Researcher: The target is a bacterial NTP pyrophosphohydrolase MazG-like domain-containing protein, with this sequence: MRLQTYQHWLVEYYKLRQWYDYTPFIRLNFLTEEVGELAQAVRAYEIGRDRADEPPLSQQTRLAHIQEEIGDVLNNLLILAEKYQLDLAVIMQENQRKLTQRLEGKA

The starting design is an 82-residue minibinder: SELERAYEEGKRRLRSFEGLTPEEREIFLTTLRKTYERGKGYEDAADAGEHPEINEALVKFAIFQSKLVVANAENLIRYKQQ

Modelled complex:
Amino acid sequence: MRLQTYQHWLVEYYKLRQWYDYTPFIRLNFLTEEVGELAQAVRAYEIGRDRADEPPLSQQTRLAHIQEEIGDVLNNLLILAEKYQLDLAVIMQENQRKLTQRLEGKA
Amino acid sequence: SELERAYEEGKRRLRSFEGLTPEEREIFLTTLRKTYERGKGYEDAADAGEHPEINEALVKFAIFQSKLVVANAENLIRYKQQ
Repeated sequence: MRLQTYQHWLVEYYKLRQWYDYTPFIRLNFLTEEVGELAQAVRAYEIGRDRADEPPLSQQTRLAHIQEEIGDVLNNLLILAEKYQLDLAVIMQENQRKLTQRLEGKA
Repeated sequence: SELERAYEEGKRRLRSFEGLTPEEREIFLTTLRKTYERGKGYEDAADAGEHPEINEALVKFAIFQSKLVVANAENLIRYKQQ
């Protein structure tokens, strides 16, 4: 599935759930929450501890949790980009140009 | 602890803010509580001697996130006043 196709589906899904119209500051709040959840999932994977009050989980389950939280972070970024009418292809091209210039300049 | 102080201060501020709808206030309070719960787990692990350097760093991360939740709520209020 192409990323832009996913983003367009995601926008319609968020509109149906009445999540699309949240202000940018509410969106940033949810992004903050999902980054925290991702940090916890990474901790569980790397040092073998999910939460003090939960039974141990398999490595496979912990990796799946990381995948889920990456998706949640990505979703918030995709919605934010859409609300500011920023094209994902342009975002990636400009960032690639920046990184390529850094490498060629060897600063 | 600094973590608990950040959580209690965040709750007081979010509850006292004028200009948040009940839904908005609950959204911020929920994120703040979840942030505290994650930080508490890191703190307990560090206190138990489990990877204390890693878990102490993650406690600091949770404290930062708690302050960010409150700052975002303040900016929402400023945004509405435009």

Where do they meet?

Modeller: The binder's second and third helices lie along a mostly helical stretch of the target, from Tyr22 to about Arg49. Target Phe25 and Ile26 offer hydrophobic surface at one end, followed by acidic Glu33 and Glu37, then basic Arg43. Every structure and outcome here is computed, not measured.

Researcher: What consequence do E50P and N72E have for binding?

Modeller: Predicted binding is essentially unchanged. Proline at binder loop position 50 gives up a salt bridge to target Arg49, while Glu72, on the third helix, settles against target Leu28, which asparagine only grazed. The starting design remains the current lead.

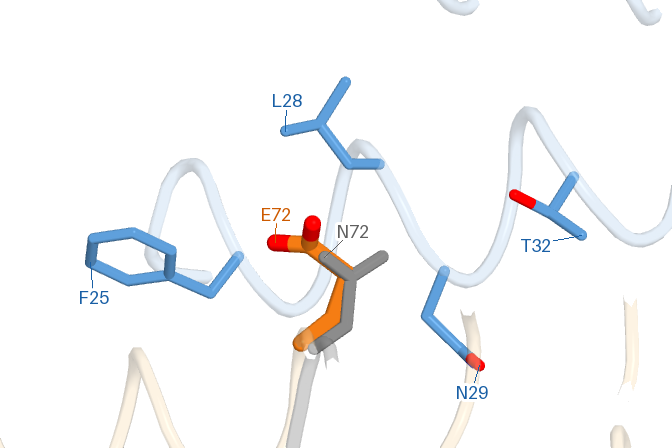
N72E near target Phe25, Leu28, Asn29 and Thr32, with the old side chain gray, the new one orange and target residues blue. In every panel, a dashed line is a polar contact in that particular model; some don't hold up in repeat predictions, and the text doesn't count them.

Researcher: Could I54Q and L58V cost the binder some grip?

Modeller: Yes, the predicted grip loosens, and both are dropped. On the third helix, Ile54 rested against target Ile47 and Leu58 against target Arg43. The variant has no reliable placement, so blaming lost hydrophobic contact is only a guess.

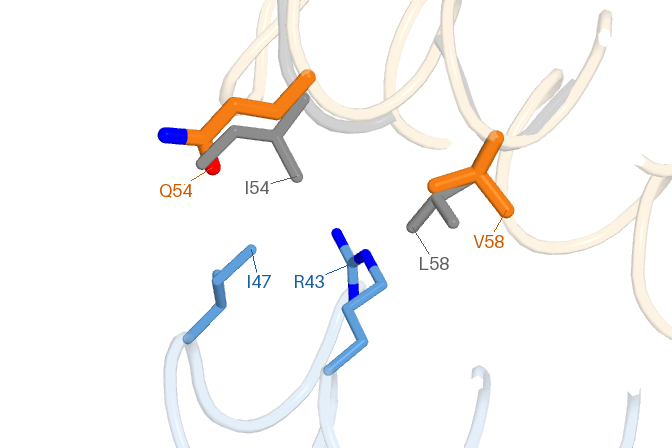
I54Q and L58V near target Arg43 and Ile47.

Researcher: Tell me plainly whether L58A and V69I help or harm.

Modeller: Neither, really, in the predictions, so the current lead stays. Binder Ala58 no longer reaches target Arg43, and Ile69 only brushes target Asn29 and Thr32. The leucine's contact appears dispensable here.

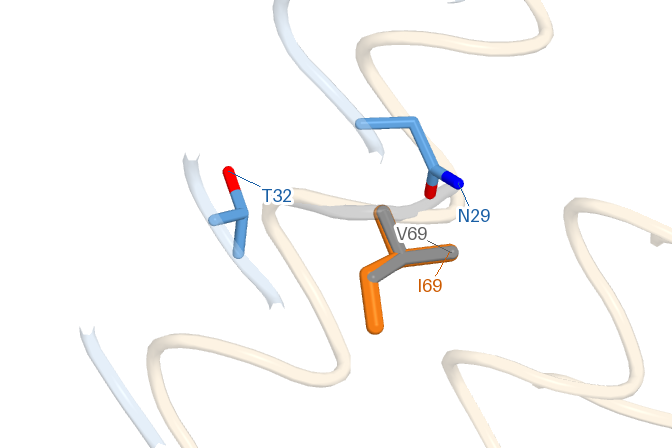
V69I near target Asn29 and Thr32.

Researcher: What do N72D and L76Y do to binding?

Modeller: Computed binding stays about level, and neither is kept. Binder Asp72 meets target Phe25 and hydrogen-bonds to the backbone of Asn29. Tyr76 adds target Phe25 to the leucine's contacts with Thr23 and Ile26. Losses at target Tyr22 and Thr23 elsewhere may offset those gains.

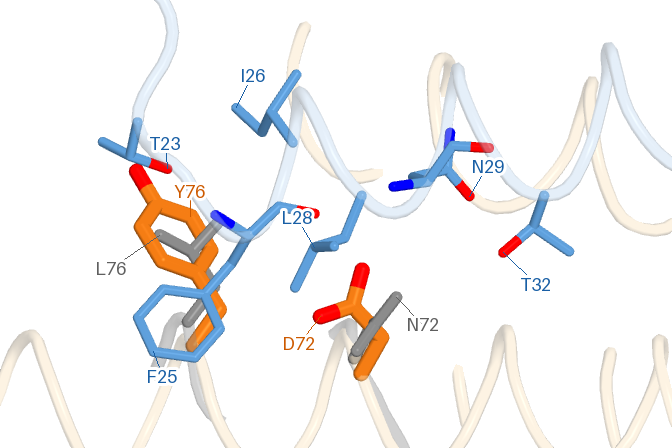
L76Y and N72D near target Thr23, Phe25, Ile26 and Asn29.

Researcher: Could N72F and N75Q loosen the grip?

Modeller: No, it is predicted to tighten, and this variant becomes the current lead. Binder Phe72 lies against target Leu28, Asn29 and Thr32, which asparagine hardly reached. Gln75 keeps its predecessor's contact with target Phe25. The ring plausibly fills spare room, but the gain belongs to the pair.

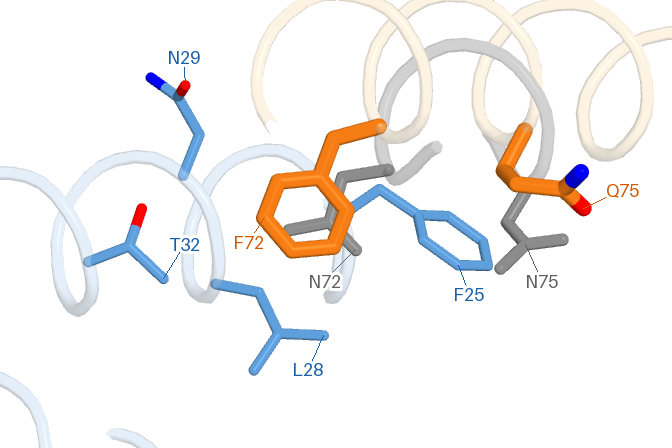
N72F and N75Q near target Phe25, Leu28, Asn29 and Thr32.

Researcher: Do E50D and F72N help or harm?

Modeller: Neither, as modelled, and the current lead stands. Binder position 50 stays near the like charge of target Asp50. Restoring Asn72 gives up the ring's packing, while contacts with target Ile47 and Thr32 return elsewhere. That cautions against crediting phenylalanine alone for the previous gain.

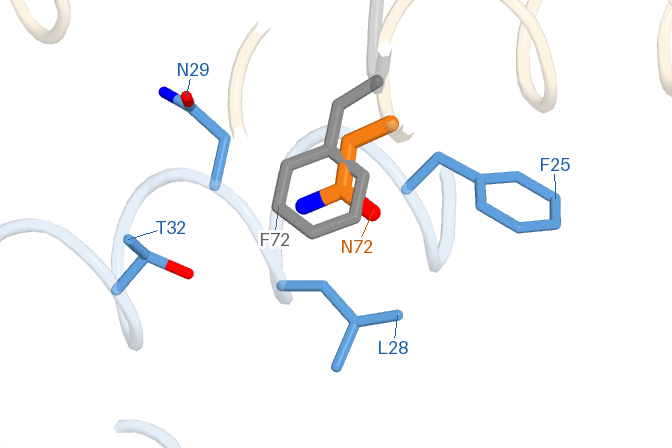
F72N near target Phe25, Leu28, Asn29 and Thr32.

Researcher: What follows from N55D and L58Y?

Modeller: Predicted binding becomes stronger, making this the current lead. On the third helix, Asp55 turns a hydrogen bond with target Arg43 into a salt bridge. Tyr58 still lies against that arginine and also reaches target Ala39. An acid and an aromatic ring both suit arginine, though their contributions cannot be separated.

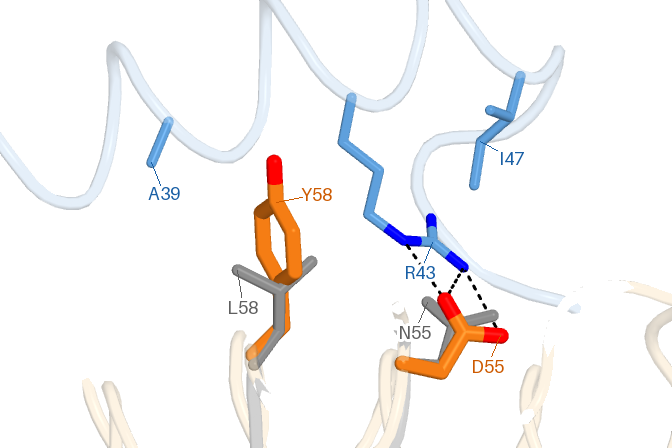
L58Y and N55D near target Ala39, Arg43 and Ile47.

Researcher: Could K34L and Y58V cost some grip?

Modeller: Yes, the predicted grip loosens greatly, so both are discarded. Leucine cannot replace the salt bridge from Lys34, on the second helix, to target Glu33. Valine is much smaller than the tyrosine that covered target Ala39 and Arg43. Since alanine was tolerated at 58, valine's poor fit in helices may matter more than size, but there is no dependable pose to check.

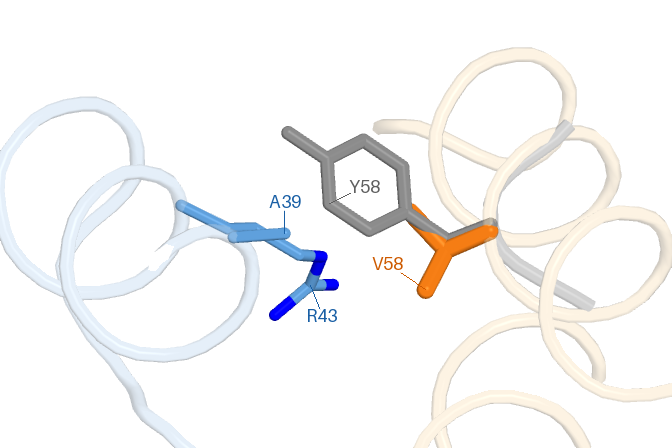
Y58V near target Ala39 and Arg43.

Researcher: Plainly, do K34M and F61R help or harm?

Modeller: They harm predicted binding badly and are not kept. Binder Met34 touches target Glu33 but cannot pair with its charge. On the third helix, Phe61 covered target Gly36 and Ala39, whereas arginine meets only Ala39. Those small residues leave a flat patch that probably suits a ring better than a flexible, charged chain.

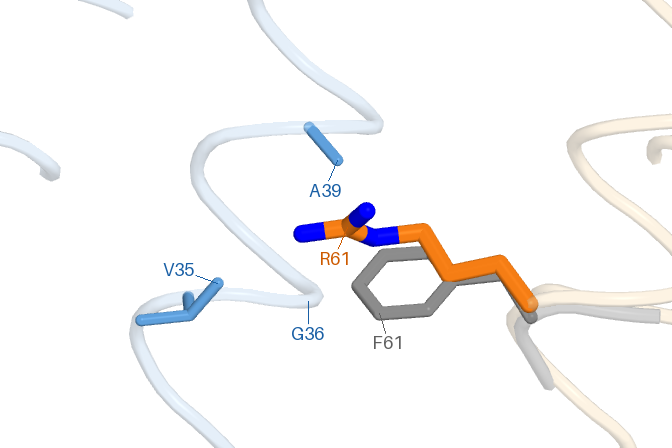
F61R near target Val35, Gly36 and Ala39.

Researcher: How do F28W and F61V affect binding?

Modeller: It is predicted to become much weaker, so the current lead holds. Binder Phe28, on the second helix, sat against target Ile26 and Asn29, where tryptophan may be too bulky. Valine removes the ring over target Gly36 and Ala39. With no trustworthy pose, either could be responsible.

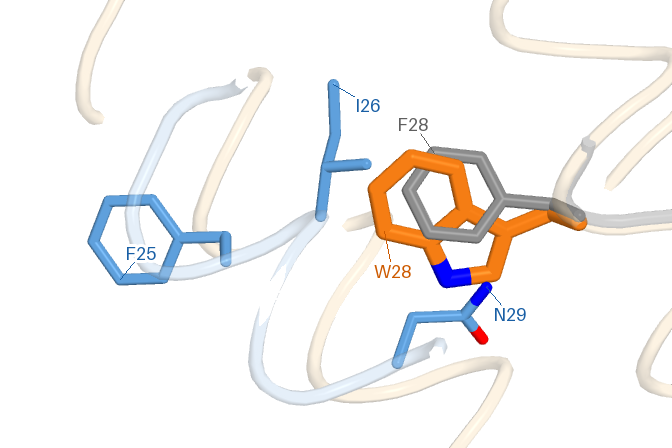
F28W near target Phe25, Ile26 and Asn29.

Researcher: Might K34Q and D55E weaken the hold?

Modeller: Yes, the modelled hold weakens, and both are dropped. Binder Glu55 preserves the salt bridge to target Arg43, but neutral Gln34 scarcely reaches target Glu33, which also loses its hydrogen bond from binder Thr31. That points toward the missing lysine, consistent with its other replacements, though none came alone.

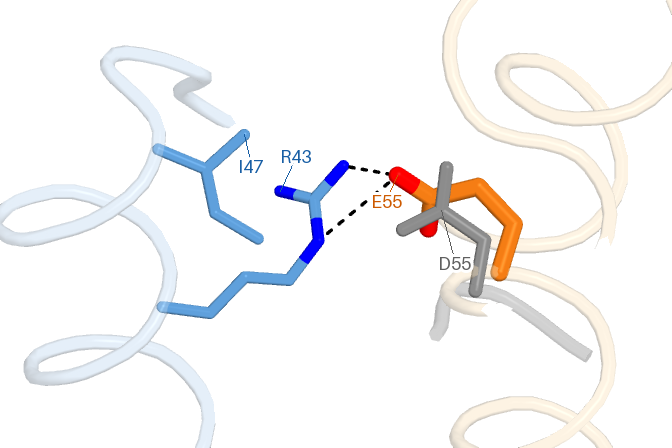
D55E near target Arg43 and Ile47.

Researcher: Are A45Y and D55W a help or a harm?

Modeller: A harm, the predictions say, so neither stays. Tyr45, on the second helix, only skims target Arg43 and Arg49 through Arg51. Binder Trp55 rests on target Arg43 and Ile47 but forfeits the salt bridge. Bulk seems a poor substitute for that charge pair.

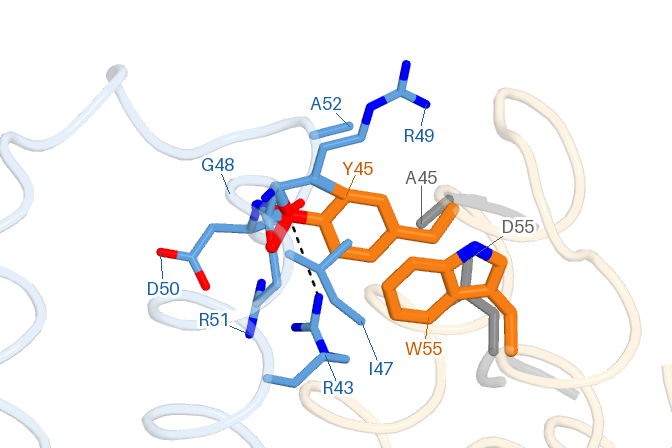
A45Y and D55W near target Arg43, Ile47 and Arg49 through Arg51.

Researcher: What is the consequence of R38E and D55R?

Modeller: Predicted binding weakens, and the current lead stays. Arg38, on the second helix, paired with target Glu37 and lay across Gly36 and Gln40. Glutamate hydrogen-bonds to Gln40 but puts a negative charge beside Glu37. Binder Arg55 leaves target Arg43 for a salt bridge with target Asp50, which apparently does not make up for the two lost pairs.

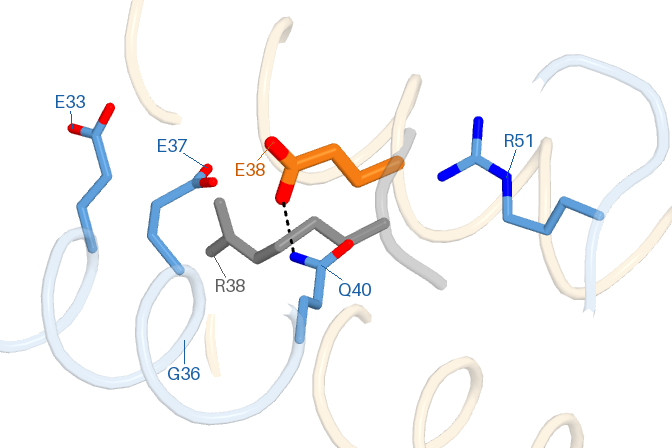
R38E near target Gly36, Glu37 and Gln40.

Researcher: Could E24D and F72L cost any grip?

Modeller: No, the computed grip stays about as before, and neither is adopted. Asp24, on the second helix, makes firmer contact with target Ile26. Binder Leu72 keeps target Leu28 and Asn29, while binder Leu68 takes over at Thr32. Position 72 does not seem to need a ring.

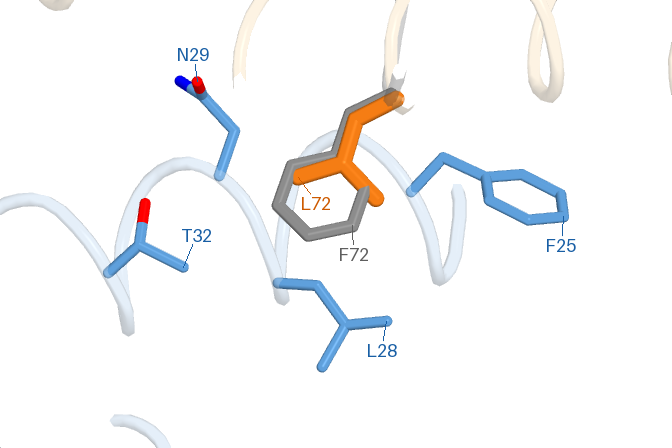
F72L near target Leu28, Asn29 and Thr32.

Researcher: Tell me whether Y42D and Q75Y help or harm.

Modeller: They harm predicted binding and are set aside. On the second helix, Asp42 gains a salt bridge to target Arg43 but gives up the tyrosine's packing against Gln40 and Arg43. Binder Tyr75 meets target Phe25, as glutamine did. With binder Asp55 already paired to that arginine, a second acid may be worth less than the ring.

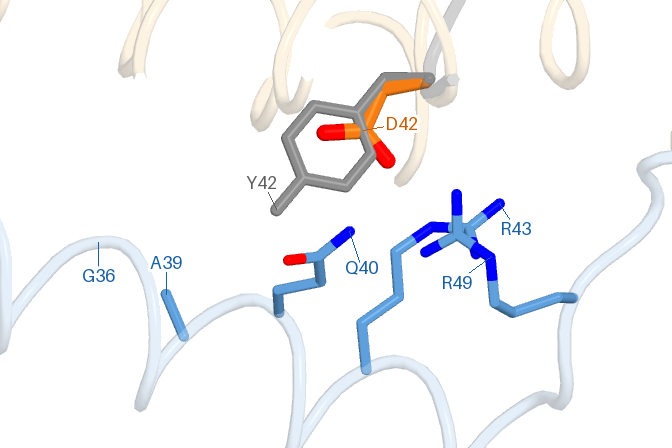
Y42D near target Gln40 and Arg43.

Researcher: What do E50D and L76N mean for binding?

Modeller: It is predicted to become much stronger, and this variant is now the current lead. Binder Asn76 keeps the leucine's contacts with target Thr23 and Ile26 and adds a hydrogen bond to Thr23. Nearby, binder Tyr79 gains target Pro24, though Tyr58 and Phe61 lose target Ala39. Binder position 50 has no lasting contact either way, so an amide matching the polar threonine is the likelier explanation, although it is not isolated.

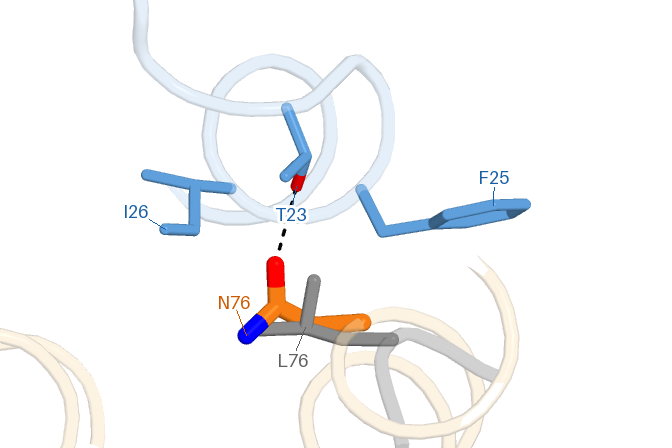
L76N near target Thr23, Phe25 and Ile26.

Researcher: Could R38H and D50E loosen the grip?

Modeller: Yes, the predicted grip loosens, and neither is kept. Binder His38, shorter and mostly neutral, hydrogen-bonds to target Glu37 but loses the salt bridge and the contacts with Gly36 and Gln40. Binder Glu50 only grazes target Arg49, so losing the arginine at 38 is the more probable cause.

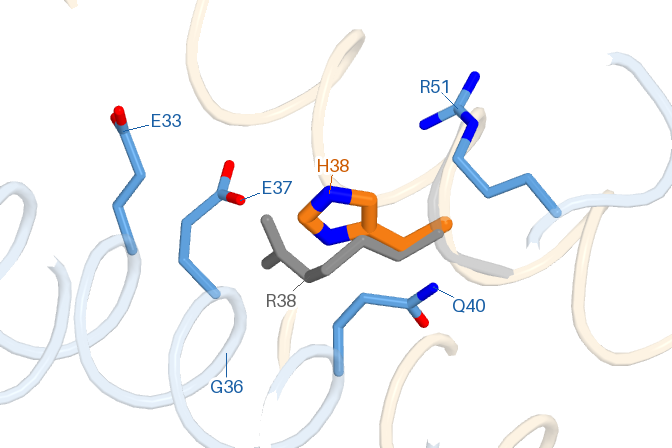
R38H near target Gly36, Glu37 and Gln40.

Researcher: Which design comes out best overall?

Modeller: The one carrying E50D, N55D, L58Y, N72F, N75Q and L76N. It has a confidently modelled interface and is predicted to bind far better than the start. Its sequence is: SELERAYEEGKRRLRSFEGLTPEEREIFLTTLRKTYERGKGYEDAADAGDHPEIDEAYVKFAIFQSKLVVAFAEQNIRYKQQ

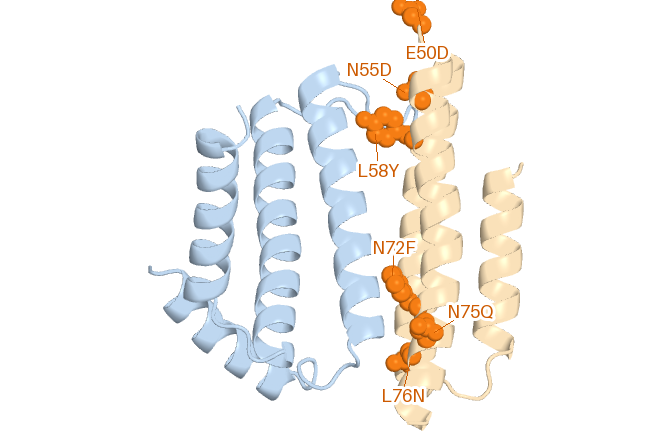
The whole final complex, with the target pale blue, the binder pale orange and side chains that differ from the start as orange spheres.

Researcher: What does this target want from a binder?

Modeller: The predictions favor matched charges along the target helix: binder Lys34 for target Glu33, Arg38 for Glu37, and Asp55 for Arg43. They favor rings alongside, with binder Tyr42 and Tyr58 against target Arg43 and Phe61 over Gly36. At the other end, binder Ile27, Phe28, Gln75 and Tyr79 cover the patch around target Phe25 and Ile26, and a small amide at 76 appears to suit target Thr23. Binder Thr31 and Gln65 supply hydrogen bonds in between, while positions 50 and 72 look permissive.

The predictions disfavor variants that remove or reverse those charges, replace the rings at 42 or 61, put valine at 58, or enlarge 28 to tryptophan. Because the changes came in pairs, the firmest lessons are the recurring ones: keep the positive charges at 34 and 38, the acid at 55 and the phenylalanine at 61.